Engineer: The target is a PncC family amidohydrolase from Sphingobacteriaceae, with this sequence: MVYETINNLLKLSVLINMNITEITLKELSEYCLGRQISIGVAESVTAGYLQFTLSQMPQALSIFNGGITTYNIGQKVKHLGLDFIQGLSCNCVSKTTAEVMALQVCNLLNSKMGIAVTGYASPVPEQNIIELHAYMAIAFNHKIVHTHQLFTKENSPAEVQKDYVKQVITEMLVYFTKL

The starting minibinder is: MKYEGNSYIDEDGITYTKIKQSDDYVYFKGSDGLYYAFDLNENRYPDKPELITPEEIEKDEVKL

This is the structural model for those sequences.
């Protein structure tokens, strides 16, 4: 599925002279408008870049309800209802954390769909975090419908953040093509 | 740091058990019989919550 989606996007990008991100955002916009889906975003490691990227969807004003960047455990607990002990146990980087963030942002922003991402943009050797990874989740109509672990070969924090966001929007499109 | 369900243990071996959360604080009872809080608005690693009194806990709203 991901390979097929990526290959189709590559073929289309050549045919109509648009980059992959622009095509992905156009497709997401069409799916959301056709199904009257609104989107809210809760992010951490990507520091607002996922929100910025989704704001570039055609007709974003009709789809995108905004988002929140909760950059530490206190803000995730306070604004997204993350359980303090659960968050502390994994440094807020886990499948469960992304899922809580995605579900709760739907309530915070009154959106049908919630998208969340939390992870590492730099190694944390003192916690044995060498391989950079993140977790993303999609909530739809008050249920988690997709959760995925992201990896990156980028090694600078800014490129890692961009790579995570590229993967997130691709996973969103993959999910929509299965509807 | 170690955790188990509703508790975690600091480097000195004190177990903190979550008892209450307000808009700005998470409150704990320690295995030493004392009470503690972590300020959700503070930018620090939450390894050791701050010692507080039971009276300070009662002034906050309860969402238990």

Analyst: All structures and outcomes here are a model's predictions, unverified by measurement.

Engineer: The first mutant changes the binder's lysine 18 to glutamine. That strand residue forms a salt bridge with the target's Asp83.

Analyst: The change is predicted to be helpful, making this the current lead. Gln18 gives up the bridge and only grazes the target's Phe84 and Ile85. A neutral side chain may suit the edge of this hydrophobic patch better.

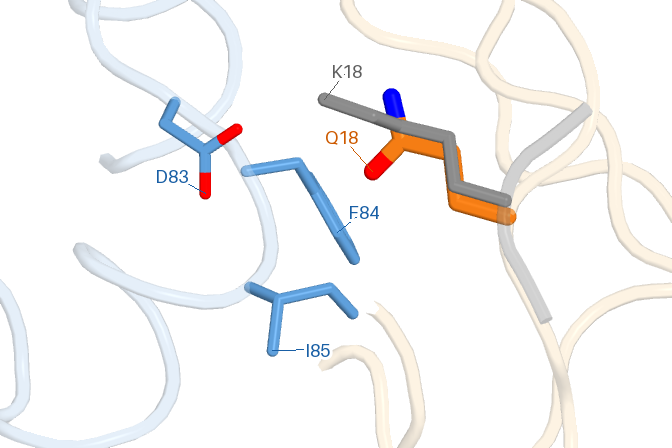
Lysine 18 to glutamine near Asp83, Phe84 and Ile85, with the old side chain gray, the new one orange and target residues blue. Here and below, any dashes link polar atoms that lie close in one sampled model; some don't hold up in repeat predictions, and the text doesn't count them.

Engineer: What about leucine 40 to valine? This loop residue rests against the target's Gly74 and Val77, and its backbone hydrogen-bonds to Gln75.

Analyst: The calculation strongly disfavors it. Val40 keeps the nonpolar contacts and adds the target's Phe84, but loses the backbone bond. Although Gln18 gains hydrogen bonds to the target, the binder's Tyr8 leaves target Leu88 and its Asn41 releases target Lys78. The shorter side chain probably reseats the binder.

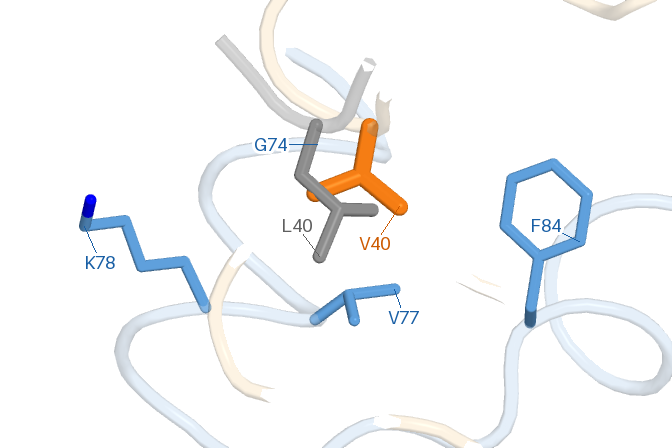
Leucine 40 to valine, with the target's Gly74, Val77, Lys78 and Phe84.

Engineer: And phenylalanine 28 to leucine, on a strand lying against the target's Phe84?

Analyst: That mutant underperforms the current lead in silico. Leu28 has no lasting contact with the target, suggesting that it lacks the ring's reach.

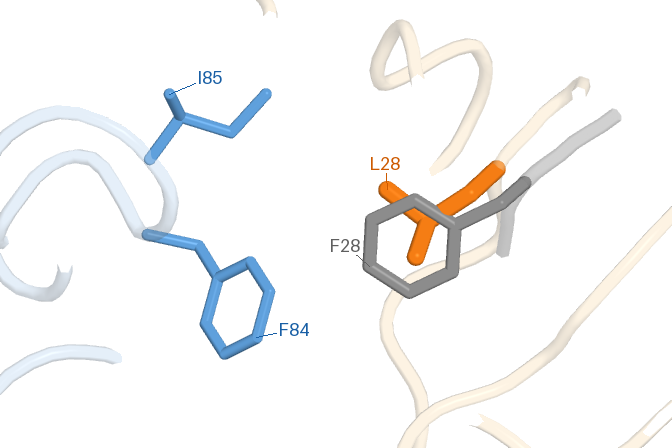
Phenylalanine 28 to leucine, with the target's Phe84 and Ile85.

Engineer: How about leucine 40 to isoleucine, again beside the target's Gly74 and Val77?

Analyst: It is expected to be a much weaker binder, and the model cannot place it reliably on the target. Isoleucine and valine both branch next to the backbone, a shape this loop may tolerate poorly.

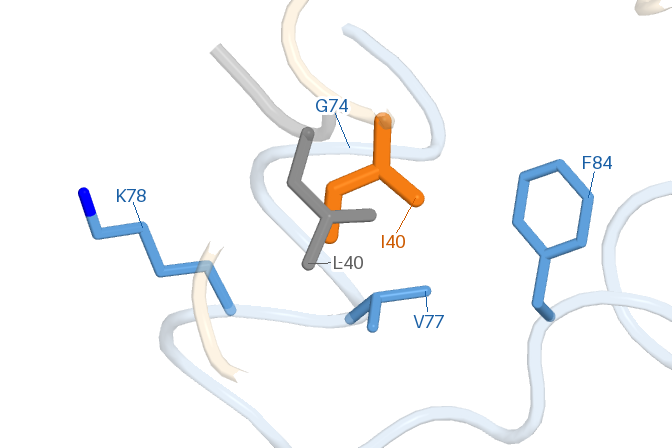
Leucine 40 to isoleucine, with the target's Gly74, Val77, Lys78 and Phe84.

Engineer: Next door is asparagine 41 to histidine. The asparagine hydrogen-bonds to the target's Lys78.

Analyst: This is predicted to destabilize the complex. His41 keeps that bond, so the contacts leave the decline unexplained.

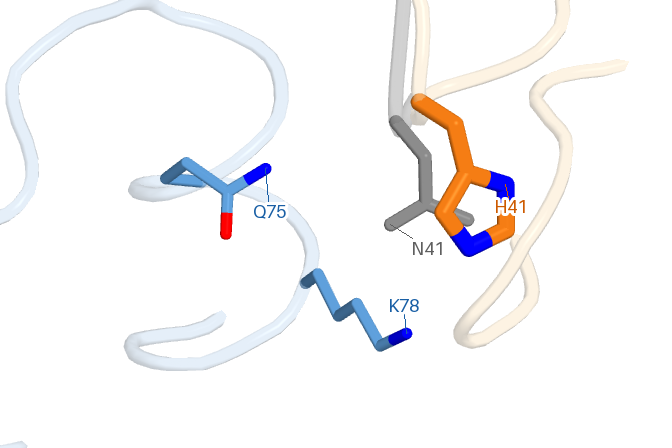
Asparagine 41 to histidine, with the target's Gln75 and Lys78.

Engineer: What happens with phenylalanine 38 to methionine, another strand residue touching the target's Phe84?

Analyst: It is predicted to be very harmful. Met38 still meets Phe84, and other binder residues gain contacts, but the binder's Tyr8 loses the target's Leu88. A flexible chain probably supports this arrangement less well than a flat ring.

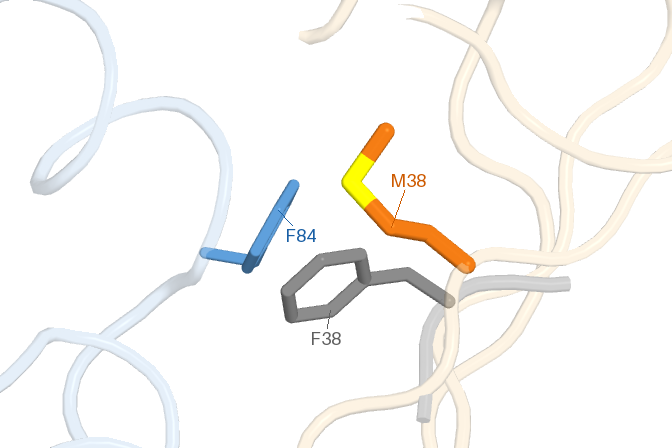
Phenylalanine 38 to methionine, with the target's Phe84.

Engineer: Now valine 26 to asparagine together with proline 46 to methionine. The strand valine touches the target's Phe84, and the loop proline touches its Ile73, Phe84 and Leu88.

Analyst: The pair falls far short of the current lead in silico. Asn26 stays against Phe84, while Met46 disengages. Losing proline's snug fit could be responsible, as could putting a polar amide against a hydrophobic ring.

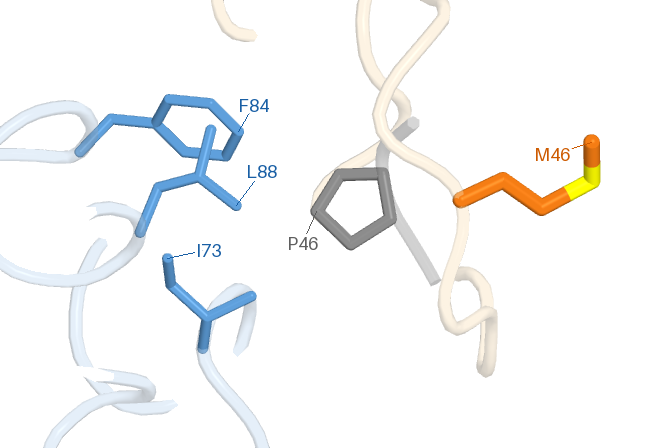
Proline 46 to methionine, with the target's Ile73, Phe84 and Leu88.

Engineer: Take tyrosine 3 to leucine with phenylalanine 28 to leucine. Tyr3, on the first strand, covers the target's Leu88 and Ser89, and Phe28 meets its Phe84.

Analyst: The calculation disfavors this combination. Leu3 only brushes Ser89, and Leu28 again loses contact. Since Leu28 is unfavorable alone, the effect of Leu3 is uncertain.

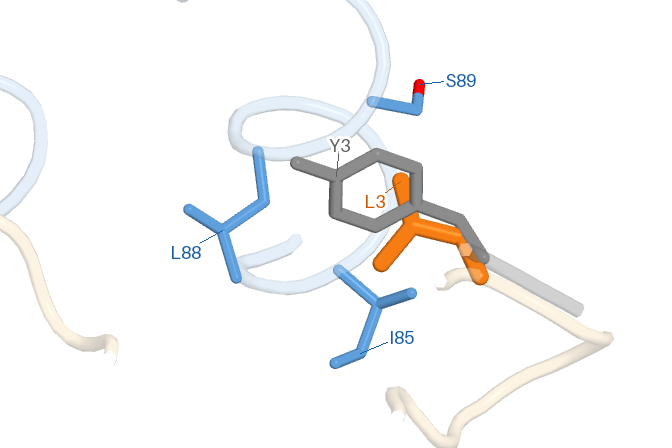
Tyrosine 3 to leucine, with the target's Ile85, Leu88 and Ser89.

Engineer: What does asparagine 41 to tyrosine do at the hydrogen bond with the target's Lys78?

Analyst: It is predicted to destabilize the complex severely. Tyr41 keeps the bond and leans against Lys78, which also bonds to the backbone of the binder's Asp23. These gains don't explain the outcome, though the histidine and tyrosine mutants together suggest that rings fit poorly here.

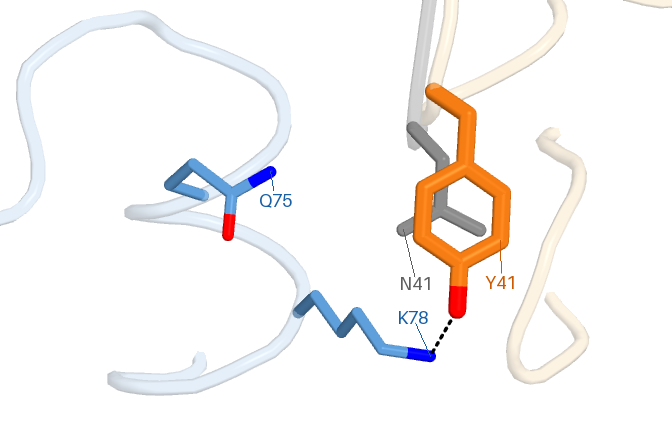
Asparagine 41 to tyrosine, with the target's Gln75 and Lys78.

Engineer: And glutamate 56 to methionine, a helix position with no regular target contact?

Analyst: That is predicted to be harmless, with no real gain, so the current lead stays. Met56 also remains off the interface.

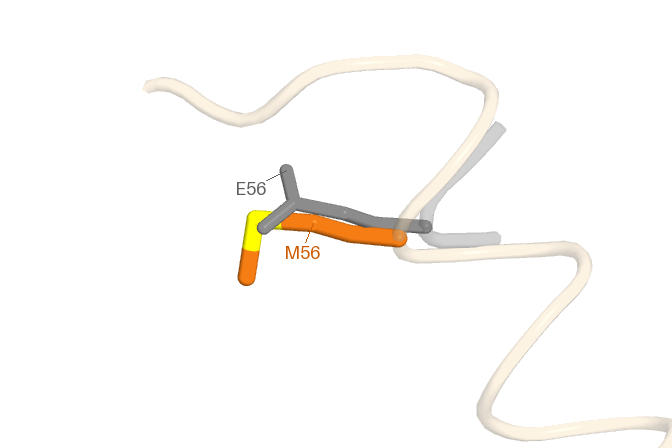
Glutamate 56 to methionine, with no target residue close enough to draw.

Engineer: Consider tyrosine 3 to phenylalanine, over the target's Leu88 and Ser89.

Analyst: This mutant is expected to be a stronger binder and becomes the current lead, retaining Gln18. Phe3 keeps the same partners, and the binder's Tyr45 now reaches Leu88. Removing the hydroxyl may let the ring settle better on this largely nonpolar surface.

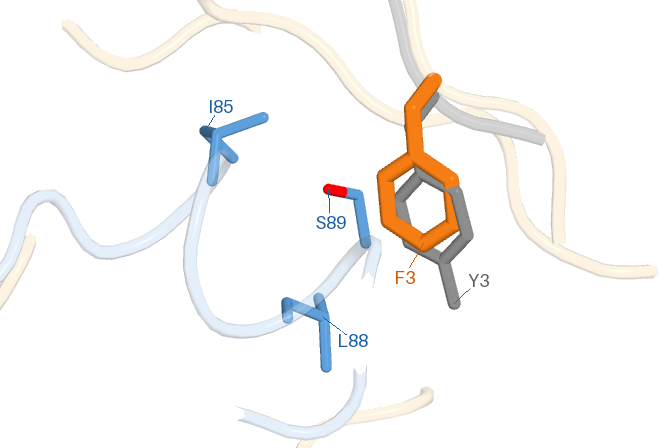
Tyrosine 3 to phenylalanine, with the target's Ile85, Leu88 and Ser89.

Engineer: What about phenylalanine 3 to methionine plus leucine 40 to valine? Phe3 touches the target's Leu88 and Ser89, and Leu40 its Gly74, Val77 and Lys78.

Analyst: Together they are predicted to be highly harmful. Met3 holds its contacts, while Val40 trades Lys78 for the target's Phe84. The binder's Tyr8 and Asn41 lose the same contacts as with valine alone, so Val40 is the likelier cause.

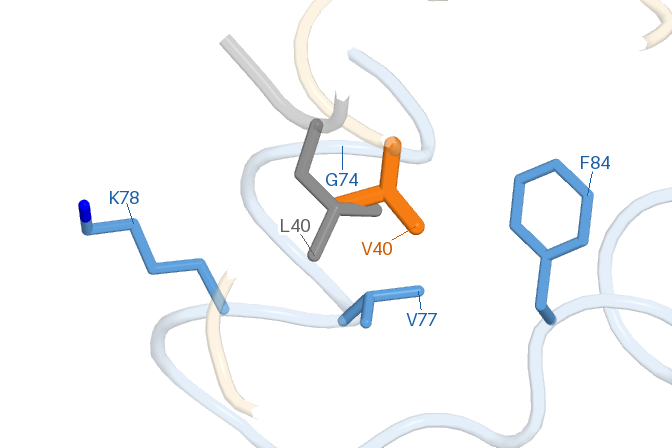
Leucine 40 to valine, with the target's Gly74, Val77, Lys78 and Phe84.

Engineer: Then phenylalanine 38 to tyrosine with valine 62 to proline. Phe38 sits against the target's Phe84, while Val62 is in a loop without steady target contact.

Analyst: The pair outperforms the current lead in silico, and both changes carry forward. Tyr38 preserves an aromatic ring against Phe84, and Pro62 stays off the target. The contacts don't account for the gain, and neither change can be credited alone.

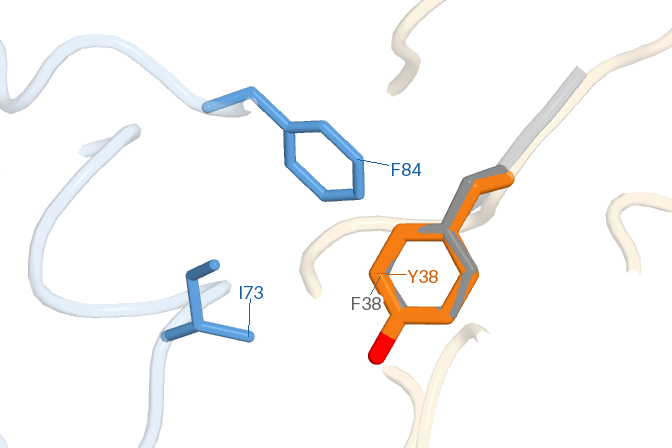
Phenylalanine 38 to tyrosine, with the target's Ile73 and Phe84.

Engineer: How does proline 46 to phenylalanine fare, where the proline meets the target's Phe84 and Leu88?

Analyst: It is heavily disfavored by the calculation. Phe46 touches both, but the binder's Asn41 and Asn43 lose hydrogen bonds to the target's Gln75 and Asn72, respectively, and its Tyr45 leaves Leu88. Compact, rigid proline probably holds this loop in shape.

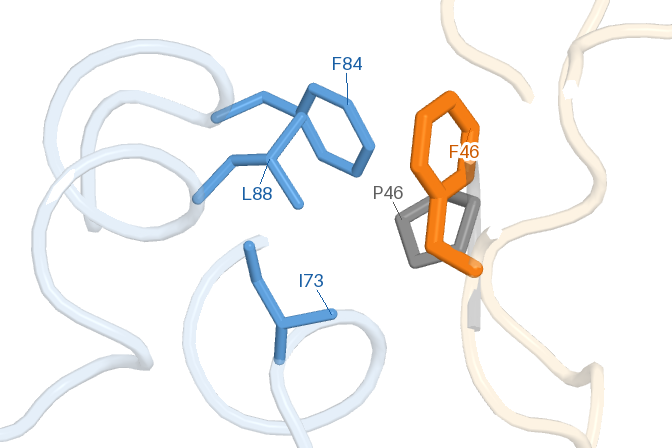
Proline 46 to phenylalanine, with the target's Ile73, Phe84 and Leu88.

Engineer: And valine 26 to isoleucine, also against the target's Phe84?

Analyst: It performs about the same in silico and is not carried forward. Ile26 keeps the contact, so either branched hydrophobic side chain seems to fit.

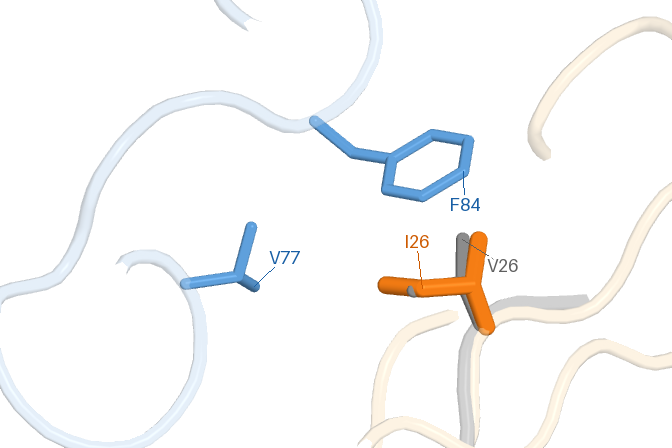
Valine 26 to isoleucine, with the target's Val77 and Phe84.

Engineer: What of proline 54 to glutamate, in the helix and clear of the target?

Analyst: The calculation is essentially indifferent, and the current lead stands. Glu54 makes no steady contact either.

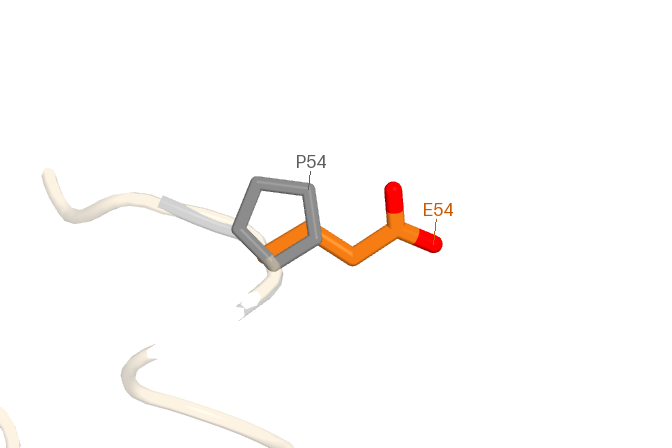
Proline 54 to glutamate, with no target residue close enough to draw.

Engineer: How about tyrosine 45 to serine? That loop tyrosine leans on the target's Leu88.

Analyst: A weaker binder is expected. Ser45 loses the contact, presumably being too short, and the binder's Asn41 loses its bond to the target's Gln75. The ring may also help position the loop.

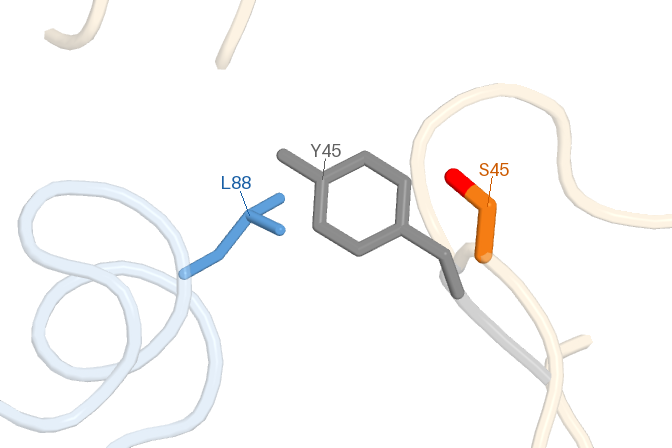
Tyrosine 45 to serine, with the target's Leu88.

Engineer: And phenylalanine 3 to tyrosine, restoring the hydroxyl near the target's Leu88 and Ser89?

Analyst: The reversal is predicted to be harmful, even though Tyr3 keeps those contacts and adds the target's Ile85. This agrees with the earlier comparison and suggests that the hydroxyl is a liability here.

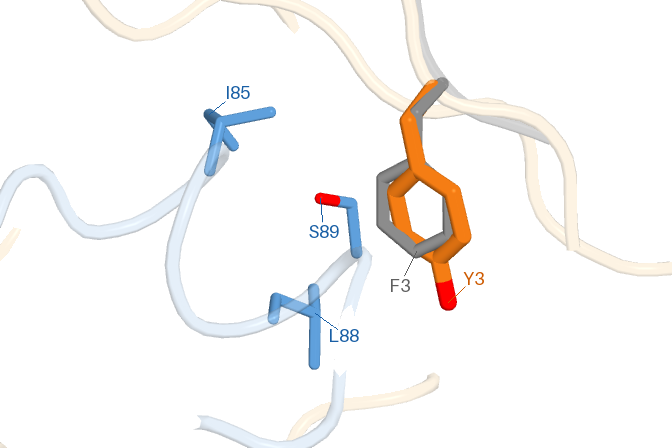
Phenylalanine 3 to tyrosine, with the target's Ile85, Leu88 and Ser89.

Engineer: Which design is best overall?

Analyst: The one combining tyrosine 3 to phenylalanine, lysine 18 to glutamine, phenylalanine 38 to tyrosine and valine 62 to proline. It far outperforms the start in silico, and its interface is modelled with confidence.

Its sequence is: MKFEGNSYIDEDGITYTQIKQSDDYVYFKGSDGLYYAYDLNENRYPDKPELITPEEIEKDEPKL

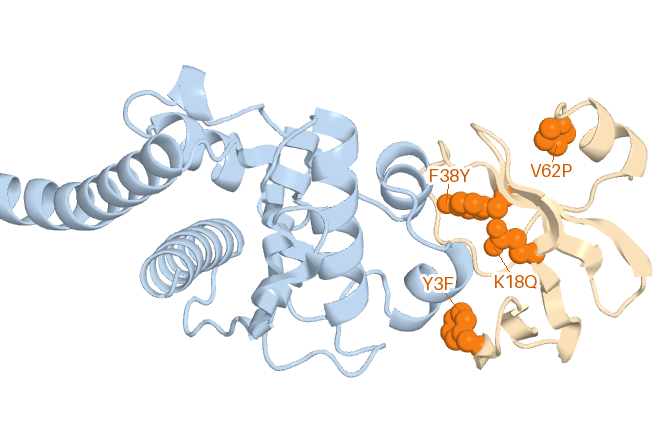
The final complex, with the target pale blue, the binder pale orange and side chains that differ from the start as orange spheres.

Engineer: So what does this target want from a binder?

Analyst: The predictions favor hydrophobic cover for the target's helical Phe84 and Leu88. Around Phe84, the binder does best with aromatic rings at 28 and 38, valine or isoleucine at 26, and proline at 46. Around Leu88, the calculation favors phenylalanine at 3 and tyrosine at 45, alongside Met1 and Tyr8. Leucine at 40 fits against the target's Gly74 and Val77.

Polar contacts border this patch: the binder's Asp24 pairs with target Lys78, its Asn41 bonds to Gln75 and Lys78, and its Asn43 to Asn72. At binder position 18, glutamine is favored over lysine despite the lost salt bridge.

The predictions argue against valine or isoleucine at 40, rings at 41, bulk at 46, a hydroxyl on the ring at 3, and the nonaromatic replacements tried at 28, 38 and 45. Extra contacts often fail to help, particularly when the binder's existing ones are disturbed.